# Fitting a nanobody to a helix and strand of a histidine kinase

This site on a Roseburia histidine kinase poses a mixed chemical problem. An acid-rich helix lies beside a β-strand, so a binder must accommodate negative charges, cover nonpolar side chains and satisfy backbone hydrogen-bonding groups, all within a small area.

The target sequence, possibly one domain of the protein: MLNSEDYLNIFHEIKNSITLISSSLQLVEKKHPEVSDFAYWAETMSEITSLRNMVTELSSARLCDHLNLRHVNLYDYMEDIHDSISAFAALDFHCNIITEENLPEIDIDPQLLKQALINLLKNAYEAMDKSGTVTIRVSSENDVVLIAVTDYGGGLDPAFADSIFEPFITSKNGGSGLGLVITKQIVESHHGTIHCDSRSGDGCTFTLTLPLTQS

The starting nanobody (VHH): QVQLVESGGGVVQAGGSLRLSCAASGSIFRISNAAWYRQAPGNVRRLVAAIRSRTGSINYEDSVRGRFTISRDNAENTVSLQMNSLKPEDTAIYYCNVLLKNSATGQYLFSWGQGTQVTVSS

Folding the sequences together gives this model.
Amino acid sequence: MLNSEDYLNIFHEIKNSITLISSSLQLVEKKHPEVSDFAYWAETMSEITSLRNMVTELSSARLCDHLNLRHVNLYDYMEDIHDSISAFAALDFHCNIITEENLPEIDIDPQLLKQALINLLKNAYEAMDKSGTVTIRVSSENDVVLIAVTDYGGGLDPAFADSIFEPFITSKNGGSGLGLVITKQIVESHHGTIHCDSRSGDGCTFTLTLPLTQS
Amino acid sequence: QVQLVESGGGVVQAGGSLRLSCAASGSIFRISNAAWYRQAPGNVRRLVAAIRSRTGSINYEDSVRGRFTISRDNAENTVSLQMNSLKPEDTAIYYCNVLLKNSATGQYLFSWGQGTQVTVSS
Repeated sequence: MLNSEDYLNIFHEIKNSITLISSSLQLVEKKHPEVSDFAYWAETMSEITSLRNMVTELSSARLCDHLNLRHVNLYDYMEDIHDSISAFAALDFHCNIITEENLPEIDIDPQLLKQALINLLKNAYEAMDKSGTVTIRVSSENDVVLIAVTDYGGGLDPAFADSIFEPFITSKNGGSGLGLVITKQIVESHHGTIHCDSRSGDGCTFTLTLPLTQS
Repeated sequence: QVQLVESGGGVVQAGGSLRLSCAASGSIFRISNAAWYRQAPGNVRRLVAAIRSRTGSINYEDSVRGRFTISRDNAENTVSLQMNSLKPEDTAIYYCNVLLKNSATGQYLFSWGQGTQVTVSS
């Protein structure tokens, strides 16, 4: 039986091999620029990028086997994700964060939930063609917290609407199709749920429902 | 809508000083977290300095520590970057990055400024 550390080591070795292949192909292109015009060259470079992203995301998913729970103030948490947004956000990206009054504290793994939120924000950003405002709304109901991430893009492609949480489903260039799978895994490891409400041509809302405690 | 007004860039000789400013004037949203990022041609955007309201922390990129000072003026709803002992490698477009807060409504806005050019000639 392979444990979480064994899987991380395997993914690290795979990632190193992919990196070597990518670097070697970049050197070939540098020395022989005419290869960029060859059939399948652009597709090959794109597939290597996708594979590297996939292995990186799978490596993160193995961390869900052991949650590092903390008792978290959601107002502080939302303020503290500023740096994580800045790390990926283009200049035309804006985020509106709306918190309900009197939110309860919650037991979560702060790094994993941040990864889940950042994955949803990245999806929203791409759905709005890398420009616009994403809204995060944080509310509470009974013994759960709801975190809703709303984009104002074109909505889900109907071809993917029923399968968006399945592995390797993506309509974006260079995407691995694992971001939403990993997000779902993070949420479910917290005994929560995630669902998407989409209105064609009018955007998507992804709602995470998280219990307050993990007993 | 909230607009950030960046100012203070320009051309300066090596060893000189500039002060960048980023203001959210006339807004019910107040600057909570603020940062300056910079992007030199052909490079990725990198953090220069950050100030965080909740923790009180101030962080600097190693190459600017001791030369640059980030500060926040709550009365003017402004964040500034004082840049002293400027070097040619400091040449870049500098971007203000803020988290704004409306404490009455619990709303936060994440936003970037439009950027201001700093050019340090040798």

All structures and binding changes here are computed predictions, not experimental observations. Nanobody residues are numbered sequentially. Each candidate is made from and compared with the parent, the best design so far.

## 1. Position 107

Q to R at position 107 is predicted to be strongly deleterious. In the parent, this CDR3 glutamine hydrogen-bonds to target N96 and packs against N96 and I98 on the strand. The candidate has no reliable modelled pose, but a longer, charged side chain may suit these uncharged neighbours poorly.

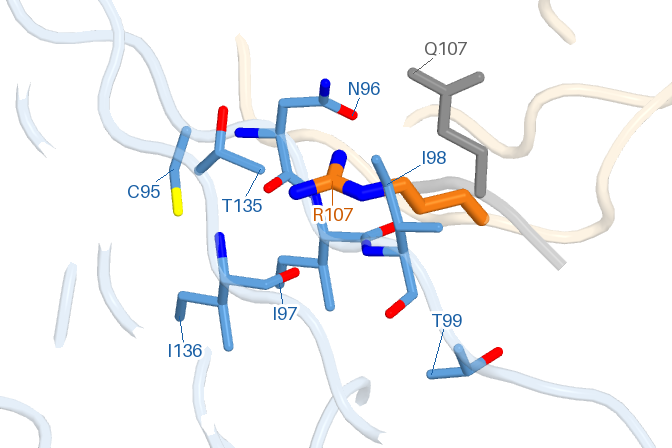
Q to R at position 107, overlaid on the parent's pose, with the old side chain gray, the new one orange and target residues, including N96 and I98, blue. In every panel, a dashed line is a polar contact in that particular model; the text counts only contacts that most of the models share.

## 2. Position 110

Mutating F to W at position 110 is expected to reduce affinity sharply. The parent's F110, in CDR3, sits between helix and strand, touching target H82, I85, S86, A89, F93 and C95 while pairing its backbone with C95. No trustworthy pose emerges, and tryptophan may be too large for this space.

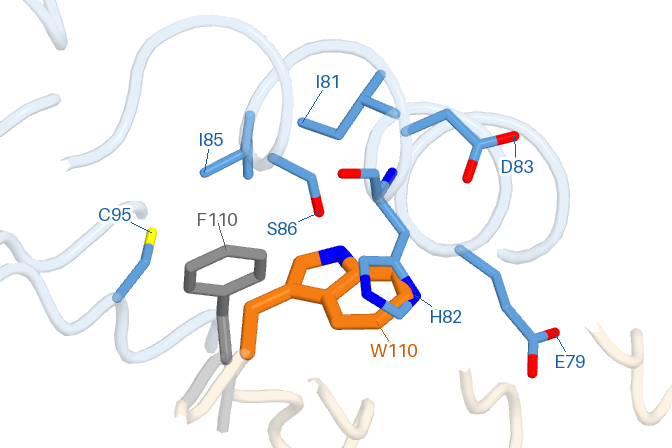
F to W at position 110, overlaid on the parent's pose, near target H82, I85, S86 and C95.

## 3. Position 33

With N to D at position 33, the candidate underperforms badly in silico. This CDR1 asparagine hydrogen-bonds to target H82 and the backbone of E79. Aspartate has a similar shape, but lacks the amide donor and brings negative charge to an acidic helix. Either could matter, though the candidate's pose is too uncertain to tell.

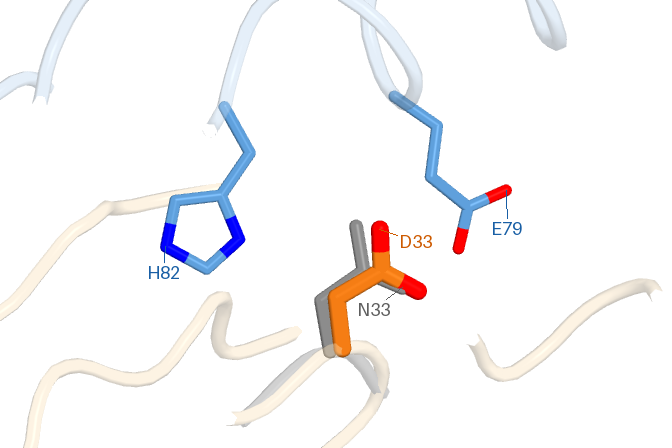
N to D at position 33, overlaid on the parent's pose, beside target E79 and H82.

## 4. Positions 106, 109, 110 and 111

G to S at position 106, L to F at 109, F to L at 110 and S to Q at 111 are together predicted to impair binding severely. In the parent, these CDR3 residues meet target T99, N96, C95 and H94, respectively. Leucine may underfill the space around binder position 110, but without a dependable pose or single mutants, the cause stays open.

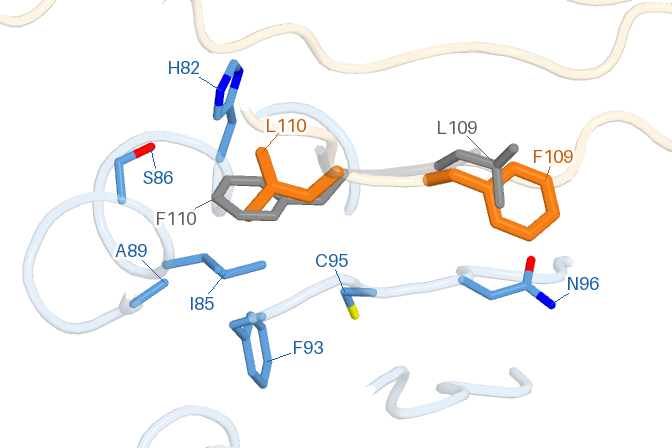
F to L at position 110 and L to F at 109, overlaid on the parent's pose, near target H82, F93, C95 and N96.

## 5. Positions 32, 98, 107 and 110

Combining S to P at position 32, V to K at 98, Q to I at 107 and F to Y at 110 is predicted to be highly deleterious. The new side chains cannot make the parent's hydrogen bonds from S32 to target E79 and from Q107 to target N96. Tyrosine also adds a hydroxyl in largely nonpolar surroundings. The pose is unresolved, so these remain possible causes.

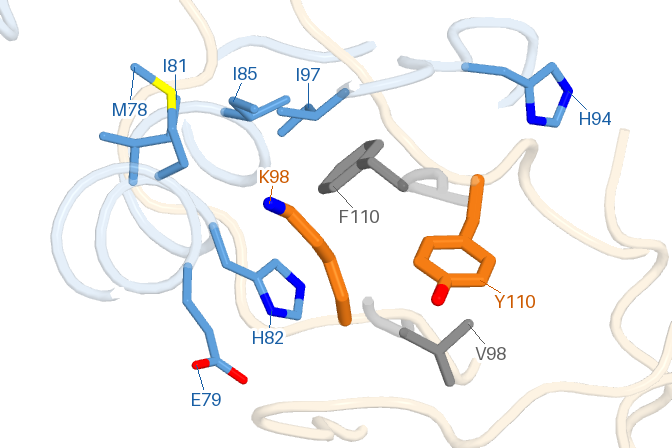
F to Y at position 110 and V to K at 98, overlaid on the parent's pose, near target H82, I85 and I97.

## 6. Positions 32, 53, 54 and 109

A candidate with S to Y at position 32, S to H at 53, R to H at 54 and L to T at 109 greatly underperforms in silico. The parent's R54, in CDR2, forms a salt bridge with target D80 that mostly neutral histidine is unlikely to keep. Larger residues at 32 and 53 could also crowd target E79. No convincing pose is available to separate these effects.

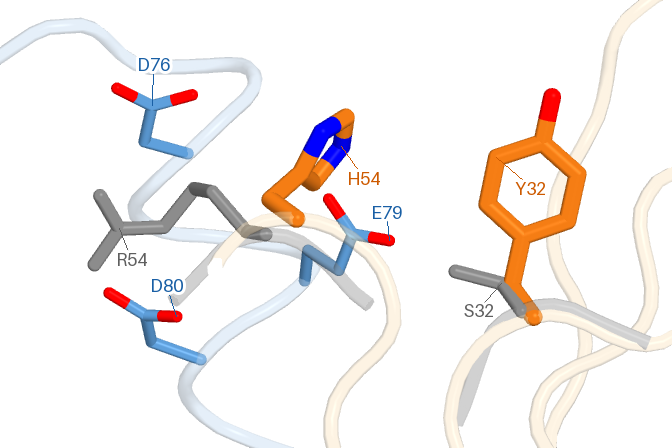
R to H at position 54 and S to Y at 32, overlaid on the parent's pose, near target D76, E79 and D80.

## 7. Positions 99, 108, 109 and 110

L to I at position 99, Y to R at 108, L to Q at 109 and F to V at 110 are expected to reduce affinity greatly. In the parent, L99 packs against the target helix, L109 against the strand, and Y108 and F110 against both. Removing two aromatic rings and adding polarity plausibly undermines this packing, although the candidate's placement is uncertain.

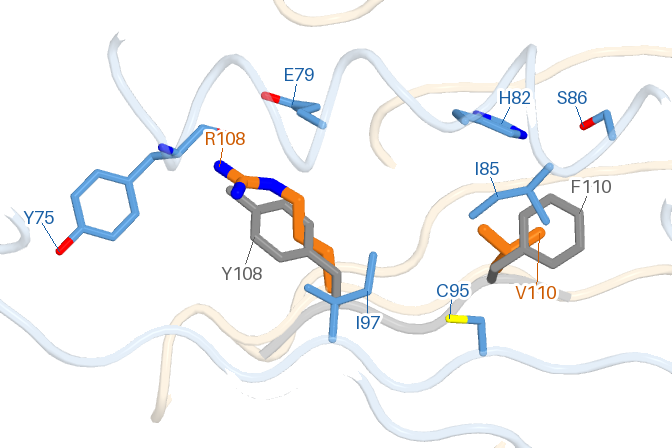
F to V at position 110 and Y to R at 108, overlaid on the parent's pose, near target E79, H82, C95 and I97.

## 8. Positions 33, 98, 107 and 110

N to Y at position 33, V to Y at 98, Q to H at 107 and F to I at 110 are jointly predicted to be very deleterious. The parent's N33, V98 and F110 all lie by target H82, though V98 only grazes it. Two added tyrosines and a lost phenyl ring may distort the fit there, but no reliable pose confirms this.

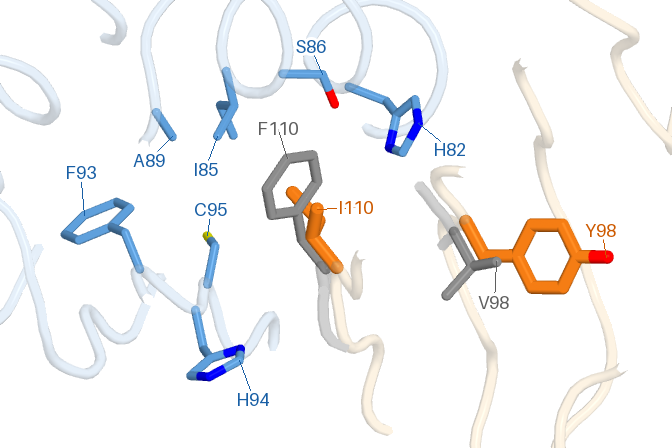
F to I at position 110 and V to Y at 98, near target H82, I85, S86 and F93.

## 9. Position 108

Y to V at position 108 is predicted to impair binding heavily. The parent's CDR3 tyrosine packs against target E79 and I97 and pairs its backbone with I97. Valine generally suits strands, but may be too short to reach across to the helix. The model offers no firm pose to check this against.

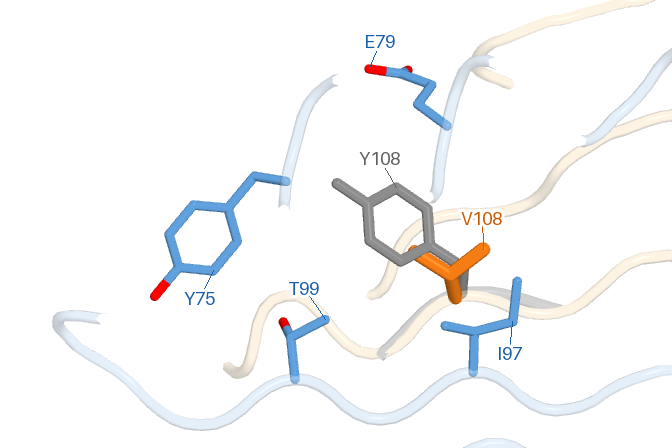
Y to V at position 108, overlaid on the parent's pose, near target Y75, E79 and I97.

## 10. Positions 54, 98, 106 and 109

R to H at position 54, V to Q at 98, G to L at 106 and L to R at 109 are together predicted to be neutral, so the parent stays. Binder L106 keeps glycine's backbone bonds to target T99 and adds packing on T99 and E101. Binder R109 hydrogen-bonds to target N96, and binder K101 gains a salt bridge to target E79.

Meanwhile, H54 gives up the salt bridge to target D80, and binder Q107 and S111 lose their hydrogen bonds to the strand. Gains and losses may roughly cancel.

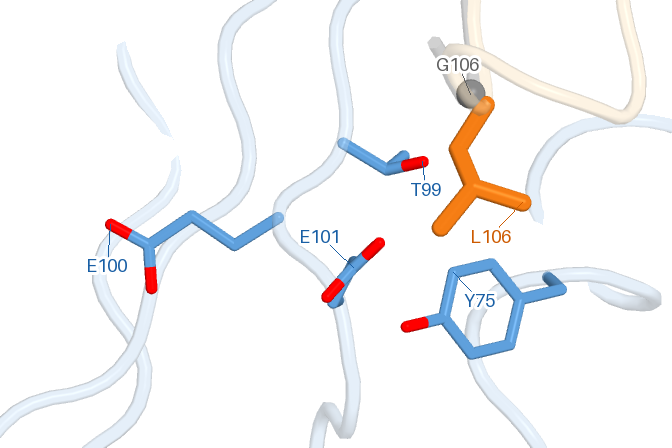
G to L at position 106, near target Y75, T99 and E101.

## 11. Position 108

Y to L at position 108 is predicted to be beneficial, and this candidate becomes the parent. Leucine keeps the backbone pairing with target I97 and the packing on E79 and I97, and also reaches M78. Longer than valine and more flexible than tyrosine, it may fit better between helix and strand. Elsewhere, binder K101 gains a salt bridge to target E79, while G106 loosens its hold on target T99.

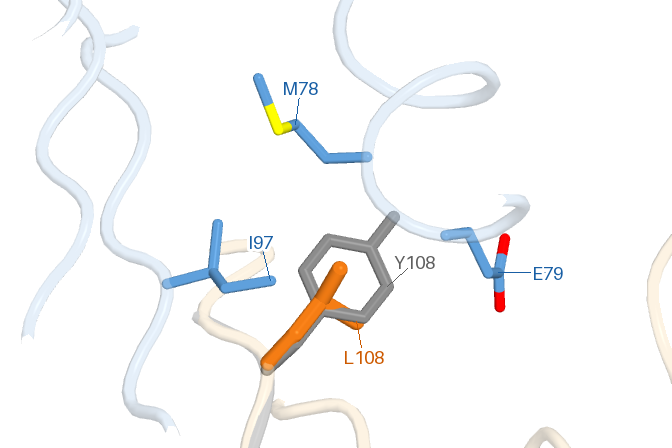
Y to L at position 108, with the old binder overlaid on the new pose, beside target M78, E79 and I97.

## 12. Positions 52, 99, 109 and 110

With R to N at position 52, L to G at 99, L to R at 109 and F to W at 110, the candidate falls far short of its parent in silico. The pose shifts, and binder W110 pairs with target I97 instead of C95, leaving I85, S86 and A89 behind. G99 loses leucine's helix packing, R109 leaves target N96, and N52 trades a salt bridge to target D83 for a hydrogen bond. The slip fits the idea that tryptophan is too large, though any of these mutations could contribute.

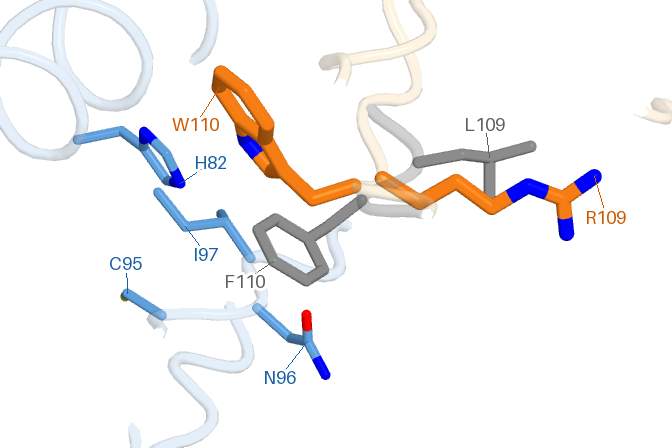
F to W at position 110 and L to R at 109, with the old binder overlaid on the new pose, near target H82, C95, N96 and I97.

## 13. Positions 28, 32, 104 and 106

I to D at position 28, S to G at 32, A to S at 104 and G to Y at 106 are expected to enhance affinity, and all carry forward into the new parent. Where G106 only brushed the strand, tyrosine packs against target Y75 and E101, and its backbone hydrogen-bonds to T99. Binder L108 now reaches target Y75 too.

Binder D28, G32 and S104 make no lasting target contact, so the bond from S32 to target E79 is gone. Y106 is the likeliest source of the gain, but it is not tested alone.

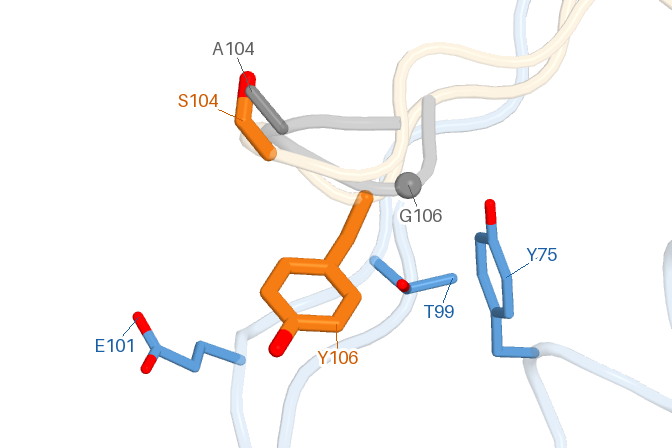
G to Y at position 106 and A to S at 104, with target Y75, T99 and E101.

## 14. Positions 33, 99, 107 and 111

The set of N to Y at position 33, L to Y at 99, Q to L at 107 and S to R at 111 is predicted to impair binding. Binder Y99 spreads onto target M78 and I97, L107 keeps the packing on I98, and R111 hydrogen-bonds to N96 instead of H94. Y33 bonds to target D83 in place of E79 and H82, and binder N97 also loses its bond to H82. The new contacts apparently fail to compensate for disturbing that polar network.

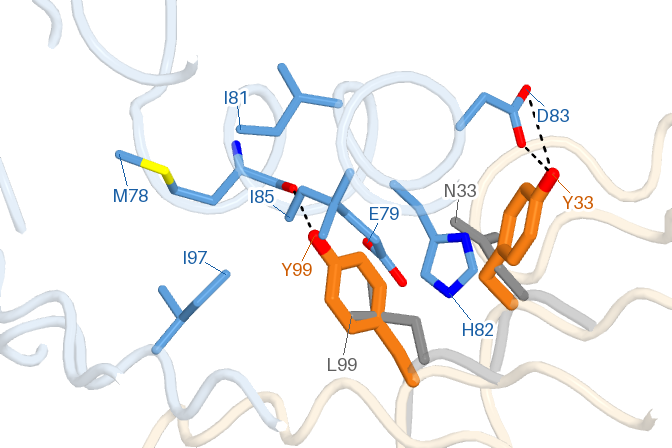
L to Y at position 99 and N to Y at 33, near target M78, E79, H82 and D83.

## 15. Position 99

L to Q at position 99 is expected to cause a large drop in affinity. The parent's CDR3 leucine packs against target E79 and H82. Glutamine hydrogen-bonds to H82 and the E79 backbone, the same partners that binder N33 uses. Meanwhile, binder N97 loses its bond to H82, N33 its packing on H82, and Y37 its packing on target S86. The added amide seems to compete with its neighbours, so new hydrogen bonds need not be a net gain.

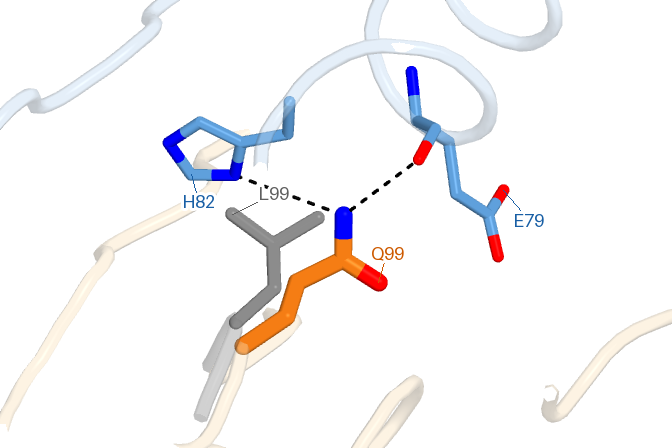
L to Q at position 99, beside target E79 and H82.

## 16. Position 104

Changing S to V at position 104 is predicted to be neutral, and serine is retained. Neither side chain at this CDR3 position makes steady contact with the target, which probably explains why polarity matters so little here.

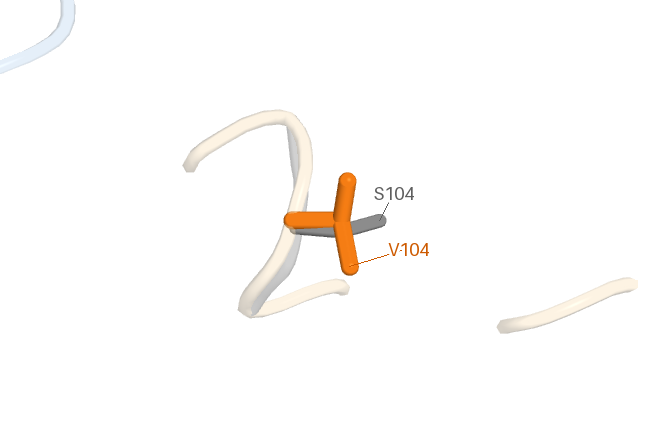
S to V at position 104, with no target residue close enough to draw.

## 17. Position 108

L to Y at position 108 performs on a par with the parent in silico, and leucine stays. Tyrosine keeps the contacts with target E79 and I97 but loses Y75 and M78, and binder Y106 also leaves Y75. The contacts do not explain why this costs so little. Leucine's advantage in candidate 11 may depend on the surrounding sequence.

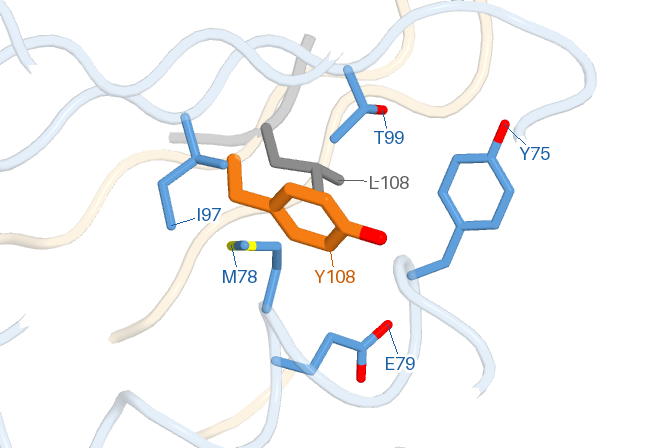
L to Y at position 108, near target Y75, M78, E79 and I97.

## The resulting design

The best design is candidate 13, which carries I to D at position 28, S to G at 32, A to S at 104, G to Y at 106 and Y to L at 108. It has a confidently modelled interface and far outperforms the starting nanobody in silico.

Its sequence: QVQLVESGGGVVQAGGSLRLSCAASGSDFRIGNAAWYRQAPGNVRRLVAAIRSRTGSINYEDSVRGRFTISRDNAENTVSLQMNSLKPEDTAIYYCNVLLKNSSTYQLLFSWGQGTQVTVSS

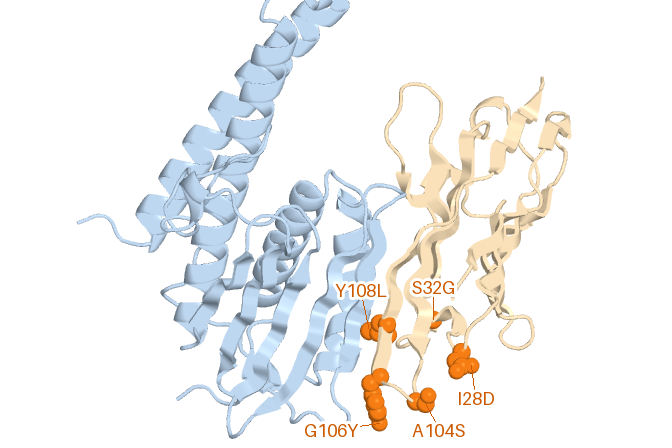
The final complex, with the target pale blue, the binder pale orange and side chains that differ from the start as orange spheres.

## What this target wants

The predictions favor a CDR3 that pairs its backbone with target C95, I97 and T99 while its side chains reach toward the helix. That means phenylalanine at binder position 110, leucine or tyrosine at 108, and probably a large side chain such as tyrosine at 106.

Around target H82, they favor nonpolar L99 beside the hydrogen-bonding amides of N33 and N97. Binder R52, R54 and K101 supply positive charge to target D83, D80 and E79, respectively, though none is tested alone. Framework residues Y37, R45, Y95 and W112 cover the target around S86 and L91.

The clearest changes to avoid, each predicted to be very costly alone, are aspartate at 33, glutamine at 99, arginine at 107, valine at 108 and tryptophan at 110. Position 104, away from the target, appears to accept either a small polar or a small nonpolar side chain.